# A helical minibinder against a flavodoxin-like domain

A surface that mixes exposed hydrophobic side chains with polar loops and charges poses a problem of matching: a partner must cover the oily groups while compensating the polar ones for the water they lose. The site on this flavodoxin-like domain-containing protein from Secundilactobacillus was such a surface. Every structure here was computed, and each change in binding is a prediction rather than a measurement.

Target sequence: MTAKNLIAFYSWSGNTEALATAISHLTDSDVYEIKVPADTFSDDMYATSDIAKQQLANNQLPSLSGQVPDVSQYEHVFVGGPTWSGAPSTPVLRFLNAIKDSPVTLIPFYTHAGTAGGYEQAFAKAAAQSHVLKGFGTSGYGVGHAESQVKAWLNRIGID

Starting binder, 89 residues: QLNLDNKKVMIEYYEQVKEEFEKSPEEAMEYFKKNAKNLSYDAKGMILYVMRMFGVSEEKIKEVGKAIGVDYEEAKAEVERFEDVFGVQ

Predicted structure:
Amino acid sequence: MTAKNLIAFYSWSGNTEALATAISHLTDSDVYEIKVPADTFSDDMYATSDIAKQQLANNQLPSLSGQVPDVSQYEHVFVGGPTWSGAPSTPVLRFLNAIKDSPVTLIPFYTHAGTAGGYEQAFAKAAAQSHVLKGFGTSGYGVGHAESQVKAWLNRIGID
Amino acid sequence: QLNLDNKKVMIEYYEQVKEEFEKSPEEAMEYFKKNAKNLSYDAKGMILYVMRMFGVSEEKIKEVGKAIGVDYEEAKAEVERFEDVFGVQ
Repeated sequence: MTAKNLIAFYSWSGNTEALATAISHLTDSDVYEIKVPADTFSDDMYATSDIAKQQLANNQLPSLSGQVPDVSQYEHVFVGGPTWSGAPSTPVLRFLNAIKDSPVTLIPFYTHAGTAGGYEQAFAKAAAQSHVLKGFGTSGYGVGHAESQVKAWLNRIGID
Repeated sequence: QLNLDNKKVMIEYYEQVKEEFEKSPEEAMEYFKKNAKNLSYDAKGMILYVMRMFGVSEEKIKEVGKAIGVDYEEAKAEVERFEDVFGVQ
């Protein structure tokens, strides 16, 4: 027996995990952490930024650890990650590619360190044929204060 | 471009500036406005980036920049580079 929704997220530092947790407390959702092999990124922000930029330049998205769940049984799939250069993080892009043949209603959520740029546009482009609802983004600072905003957002998009 | 040791110093300074803004953005801005004029160009750029991170208006960022001796329009490329790096969080 599965929940109505899935929350899939990647988190480098824990900011997006905190946002995923807030959503999980307000919804009937299973939780799946998008993971990458341990040596994919660095614990250093400069090195990680460079690795991610090279992944994109070489069209070489990172491998995911473990098995991607079957998303076809969920009413909605929340997909979250940090905002990397105004777009979804490369692990989130890999996850979206992995589910591209199982169209589902996707809901982006994201944390950022200043601006979100064109995150939702880039997300929708990467979501291929899946329907994408209005997402929710907040700063890493704002995530600790976001519960009422998350609740209001969920109501606006019709999620319990 | 920063070398490896300067990158570590800048990450540590980022954490210090961010901590002050987490306590109170208004008090942090007033503190740095009064005390940052003689800091390095990169340290000043970091302060302006953290203001942007906390959603401070571009008009206010320009005002604080002027007070600490930095033209924000000239520094904007460096500020955006900080955002790319620290946005991996």

The site included a target helix bearing Met45, Tyr46, Asp50 and Lys53, a loop from Ala113 to Thr115, and Tyr141. All mutations were in the binder, and each mutant was compared with its parent, the best design up to that point.

1. With leucine in place of Val85, predicted binding was weaker. The valine, in helix 5, had rested against the target's Met45 and Tyr46, and the mutant could not be placed reliably. Leucine is longer and branches farther from the backbone, so it may have fitted this spot poorly.

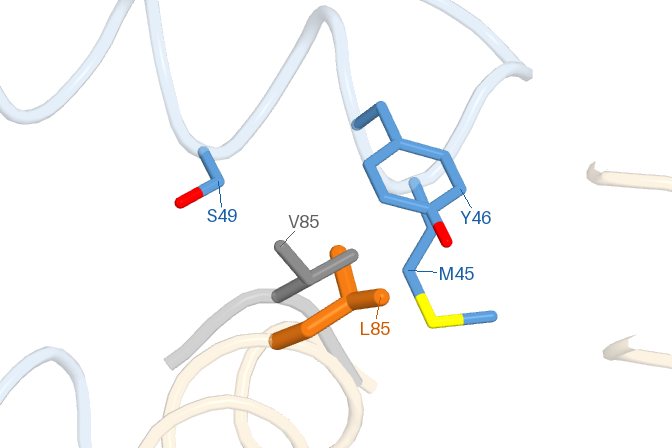
Leucine in place of Val85 near target Met45, Tyr46 and Ser49, with the old side chain gray, the new one orange and target residues blue. Throughout, dashed lines are the polar contacts of just the one model drawn; the text counts only contacts that most of the models share.

2. Isoleucine in place of Glu83 and valine in place of Asp84 made predicted binding much weaker. Glu83 had hydrogen-bonded to the target's Thr115, including its backbone, and Asp84 had formed a salt bridge with target Lys53. Hydrocarbon side chains can do neither, which probably explains why no dependable complex emerged.

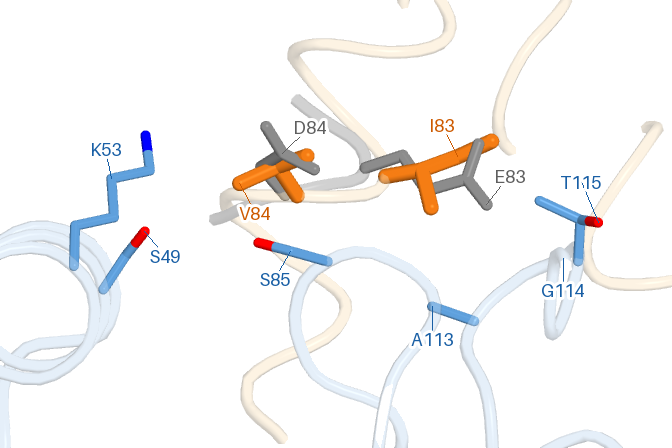
Isoleucine in place of Glu83 and valine in place of Asp84, with target Lys53, Gly114 and Thr115.

3. The mutant with alanine in place of the terminal Gln89 was predicted to bind worse. Alanine kept the backbone hydrogen bond to target Ser13, added one to Asn15 and still met Trp12, but lost the glutamine's packing against Ser13 and Met45. Binder Ile11 also left Met45. The new bond apparently did not repay the lost coverage.

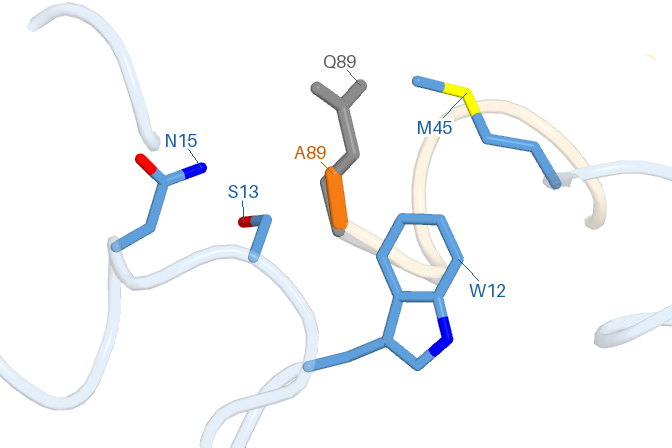
Alanine in place of Gln89, with target Trp12, Ser13, Asn15 and Met45.

4. Leucine in place of Glu22 with tryptophan in place of Val85 had a strongly negative predicted effect. Glu22, in helix 1, had lain against target Tyr141. The mutant's position was uncertain; crowding of target Met45 and Tyr46 by the large indole was a plausible but unisolated cause.

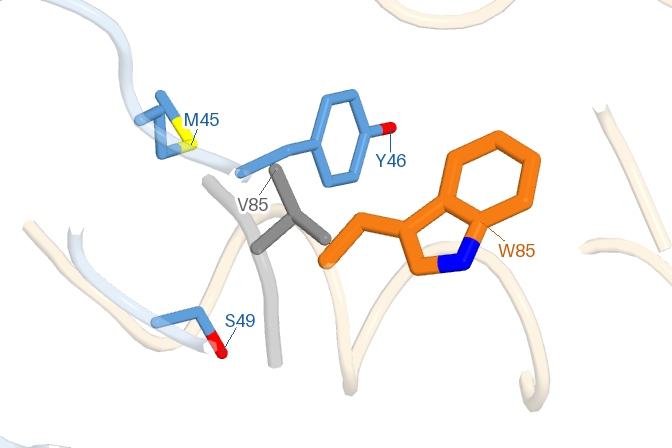
Tryptophan in place of Val85, with target Met45, Tyr46 and Ser49.

5. Leucine in place of Ile11 and valine in place of Gly87 gave what was expected to be a far weaker binder. Ile11 had contacted target Met45 and Tyr46, while Gly87 only grazed Pro82 to Trp84 and Ala113. No reliable arrangement was found, perhaps because the glycine's position had no room for a side chain.

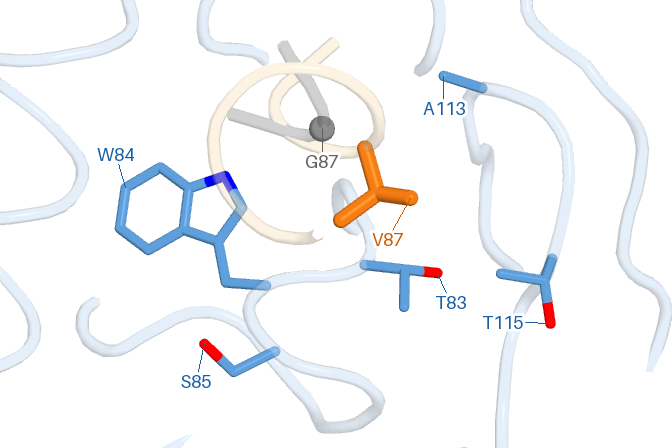
Valine in place of Gly87, with target Thr83, Trp84 and Ala113.

6. Predicted binding was far weaker with lysine in place of Glu83 and methionine in place of Phe86. The pair reversed the charge facing target Thr115 and exchanged a rigid ring against Met45 for a flexible chain. Either could have left the complex as poorly defined as it was.

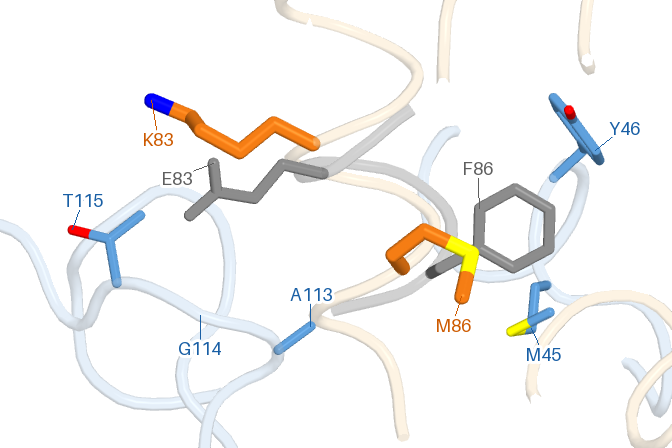
Lysine in place of Glu83 and methionine in place of Phe86, with target Met45, Tyr46 and Thr115.

7. Lysine in place of Glu83, on its own, was also predicted to bind far worse, again without a settled position. This mutation was therefore sufficient for a large loss. A carboxylate can accept hydrogen bonds from a backbone NH and a hydroxyl, as target Thr115 offers, whereas an ammonium group can only donate.

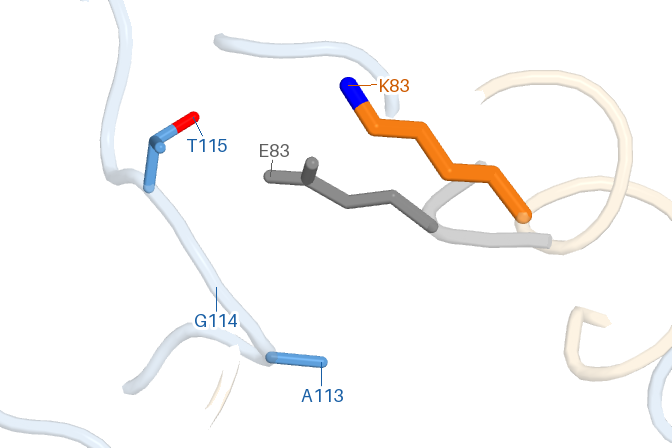
Lysine in place of Glu83, laid onto the earlier design's pose, with target Ala113, Gly114 and Thr115.

8. With arginine in place of Lys7 and phenylalanine in place of Tyr49, predicted binding was stronger. Arginine, in helix 1, kept the contact with target Tyr46 and added a salt bridge to Asp50. Phenylalanine, in helix 3, replaced a hydrogen bond to the backbone of target Ala113 with packing against that residue. Binder Tyr14 and Phe86 gained contacts with Met45 and Tyr46 respectively, while Ile11 left Met45 and Glu22 left Tyr141. The credit could not be divided, and this mutant became the parent.

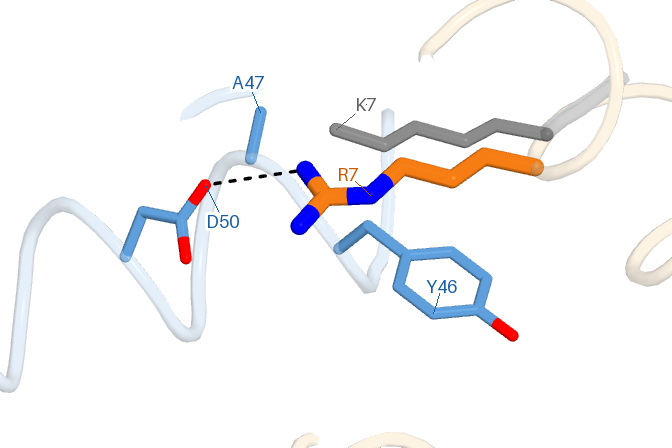
Arginine in place of Lys7, with target Tyr46 and Asp50.

9. The predicted effect of leucine in place of Arg7 and valine in place of Phe54 was strongly negative. Both still reached their target partners, Tyr46 and Tyr141, but the bridge to Asp50 vanished and the neighboring contacts largely reverted to their earlier pattern. The missing charge and the smaller side chain in helix 3 may both have mattered.

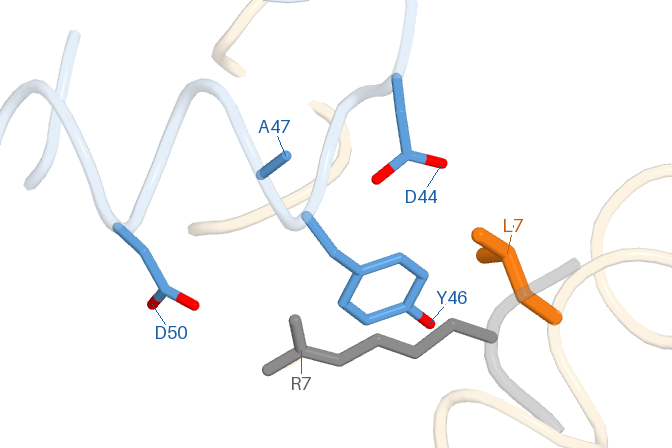
Leucine in place of Arg7, with target Tyr46 and Asp50.

10. The mutant with histidine in place of Arg52 and tryptophan in place of Phe54 was expected to be a stronger binder. The arginine had only brushed target Thr115, whereas histidine settled against Gly114. Tryptophan kept the contact with target Tyr141, presumably offering it a broader aromatic face. Both helix 3 mutations were carried forward.

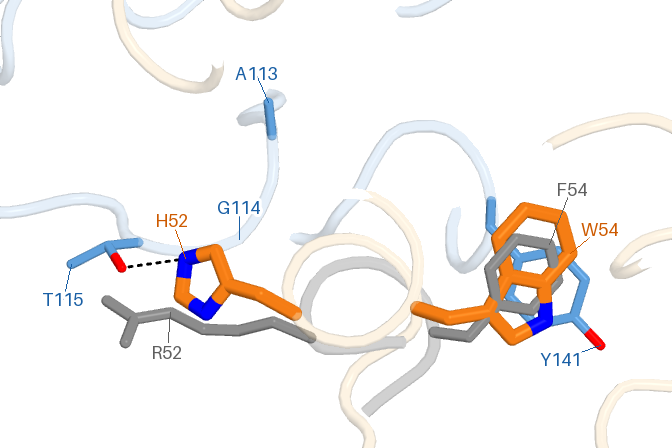
Histidine in place of Arg52 and tryptophan in place of Phe54, with target Gly114, Thr115 and Tyr141.

11. Glutamine in place of Glu83 with alanine in place of Phe86 was predicted to bind much worse, and no trustworthy complex was obtained. Glutamine kept the shape of the group bonded to target Thr115 but not its charge. Alanine removed the ring covering Met45 and Tyr46, so charge alone could not be blamed.

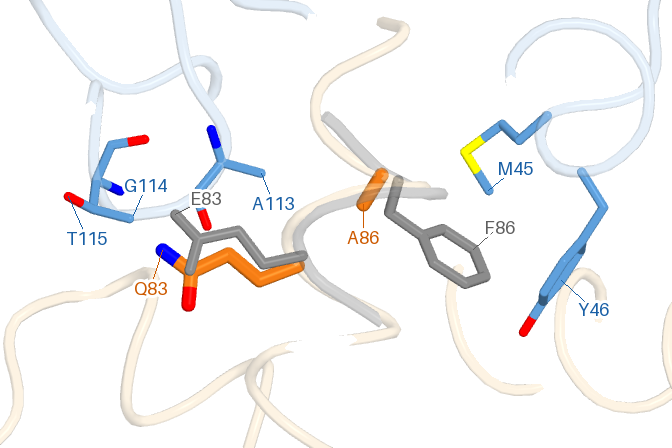
Glutamine in place of Glu83 and alanine in place of Phe86, with target Met45, Tyr46 and Thr115.

12. Aspartate in place of Arg7 and valine in place of Phe49 left predicted binding far weaker. The mutant's placement was unresolved, but an acid would be likely to repel target Asp50, the arginine's former partner, and valine offered less surface to Ala113.

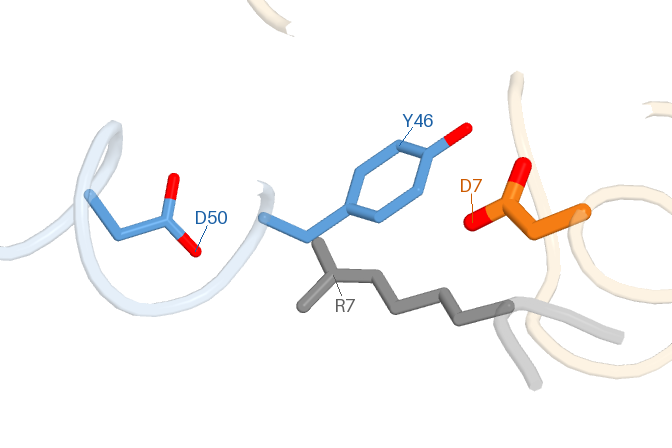
Aspartate in place of Arg7, with target Tyr46 and Asp50.

13. Glutamine in place of Glu78 left predicted binding essentially unchanged. Neither side chain made lasting contact with the target, so this helix 5 charge appeared dispensable. The parent was retained.

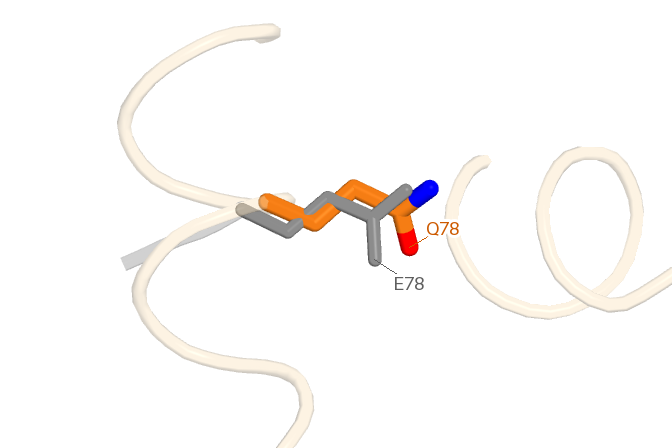
Glutamine in place of Glu78, with no target residue close enough to be drawn.

14. Threonine in place of Ile11 had a positive predicted effect. Isoleucine had pressed against target Tyr46, whereas the smaller, more polar threonine only skimmed Asp44, Met45 and Tyr46. The contacts did not explain the gain. This mutant became the parent.

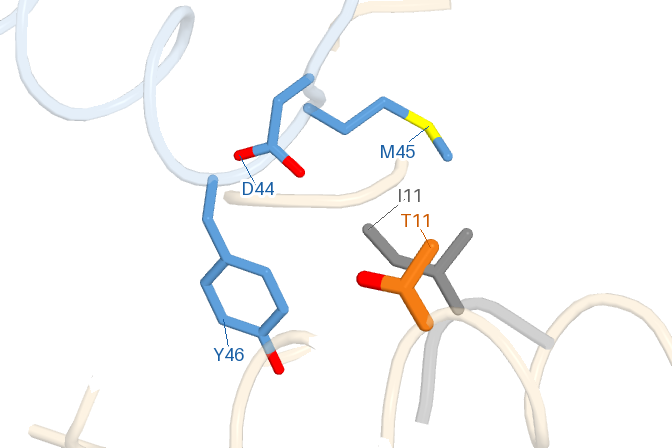
Threonine in place of Ile11, with target Asp44, Met45 and Tyr46.

15. With isoleucine in place of Glu15 and threonine in place of His52, the design was expected to be a weaker binder. Position 15 lost only a marginal contact with target Met45. The parent's histidine, however, lay against Gly114 and now hydrogen-bonded to Thr115, and the shorter threonine scarcely reached that loop, making it the likelier cause.

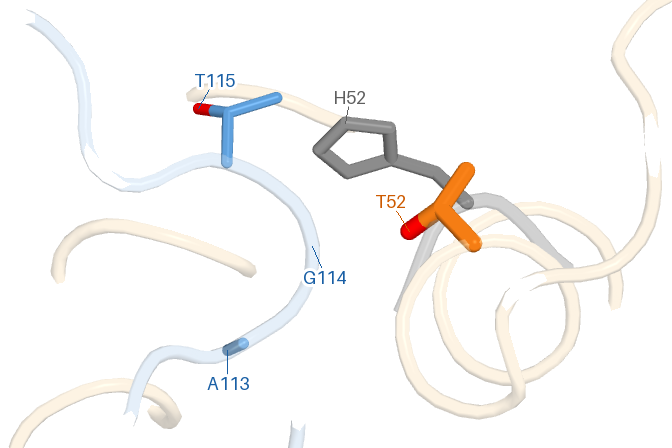
Threonine in place of His52, with target Ala113, Gly114 and Thr115.

16. Phenylalanine in place of Tyr14 and glutamine in place of Met53 were together predicted to bind far worse. Tyr14 had touched target Met45 and hydrogen-bonded to Tyr141, while Met53 lay against Ala113 and Tyr141. The mutant had no well-defined position, perhaps because it both lost a hydroxyl and put an amide into a nonpolar contact.

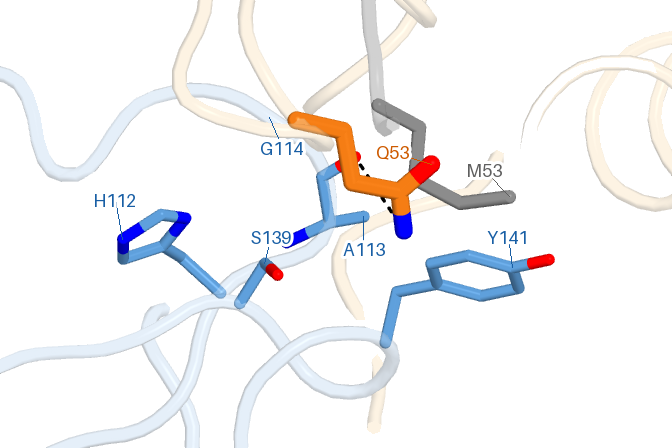
Glutamine in place of Met53, with target Ala113, Ser139 and Tyr141.

17. Predicted binding was weaker with serine in place of Asp84 and isoleucine in place of Val85. Isoleucine kept the contacts with target Met45 and Tyr46, but the salt bridge to Lys53 gave way to a backbone hydrogen bond with Ser49. Binder Phe49, His52 and Glu83 each lost an interaction with the target's Ala113 to Thr115 loop, suggesting that the disturbance had spread.

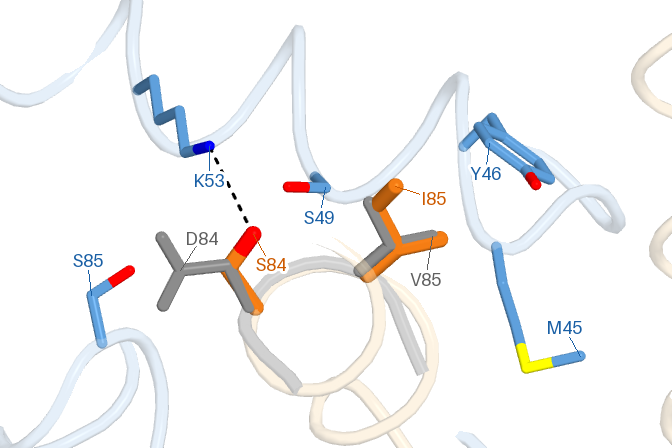
Serine in place of Asp84 and isoleucine in place of Val85, with target Met45, Tyr46, Ser49 and Lys53.

18. For lysine in place of Arg7 and arginine in place of Phe49, the predicted effect was strongly negative. Lysine still met target Tyr46 but, despite its charge, did not bridge to Asp50. Arg49 made no lasting contact where the ring had covered Ala113. Binder His52 also lost its hydrogen bond to Thr115, and a new backbone bond between binder Met53 and target Ser139 apparently did not compensate.

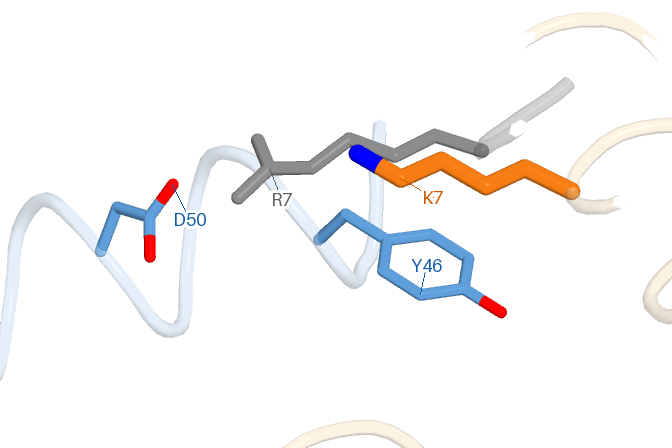
Lysine in place of Arg7, with target Tyr46 and Asp50.

The best design was mutant 14, which carried Arg7, Thr11, Phe49, His52 and Trp54. It was predicted to bind far better than the starting binder, and its interface was modelled with confidence.

Final sequence: QLNLDNRKVMTEYYEQVKEEFEKSPEEAMEYFKKNAKNLSYDAKGMILFVMHMWGVSEEKIKEVGKAIGVDYEEAKAEVERFEDVFGVQ

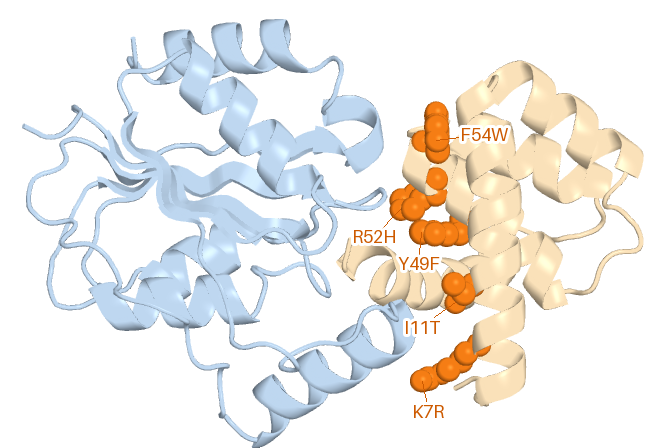
The final complex, with the target pale blue, the binder pale orange and side chains that differ from the start as orange spheres.

The predictions favored nonpolar cover for the target's Met45 and Tyr46, from a compact valine at binder position 85 and rings at 14 and 86, with threonine preferred to either larger hydrophobe tried at 11. Target Ala113 and Tyr141 were best served by Phe49, Met53 and Trp54, with the Tyr14 hydroxyl bonding to Tyr141. At the binder's tail, Val88 lay against target Met45 and Trp84, and Gln89 against Trp12, Ser13 and Met45.

The favored polar partners were glutamate at 83 and histidine at 52 for target Thr115, aspartate at 84 for Lys53, and arginine at 7 for Asp50. The clearest changes to avoid, each tested alone, were lysine at 83, leucine at 85 and alanine at 89. Paired mutations also argued, less directly, against breaking either salt bridge, shrinking the aromatic side chains, making 49 charged or 53 polar, and adding bulk at Gly87.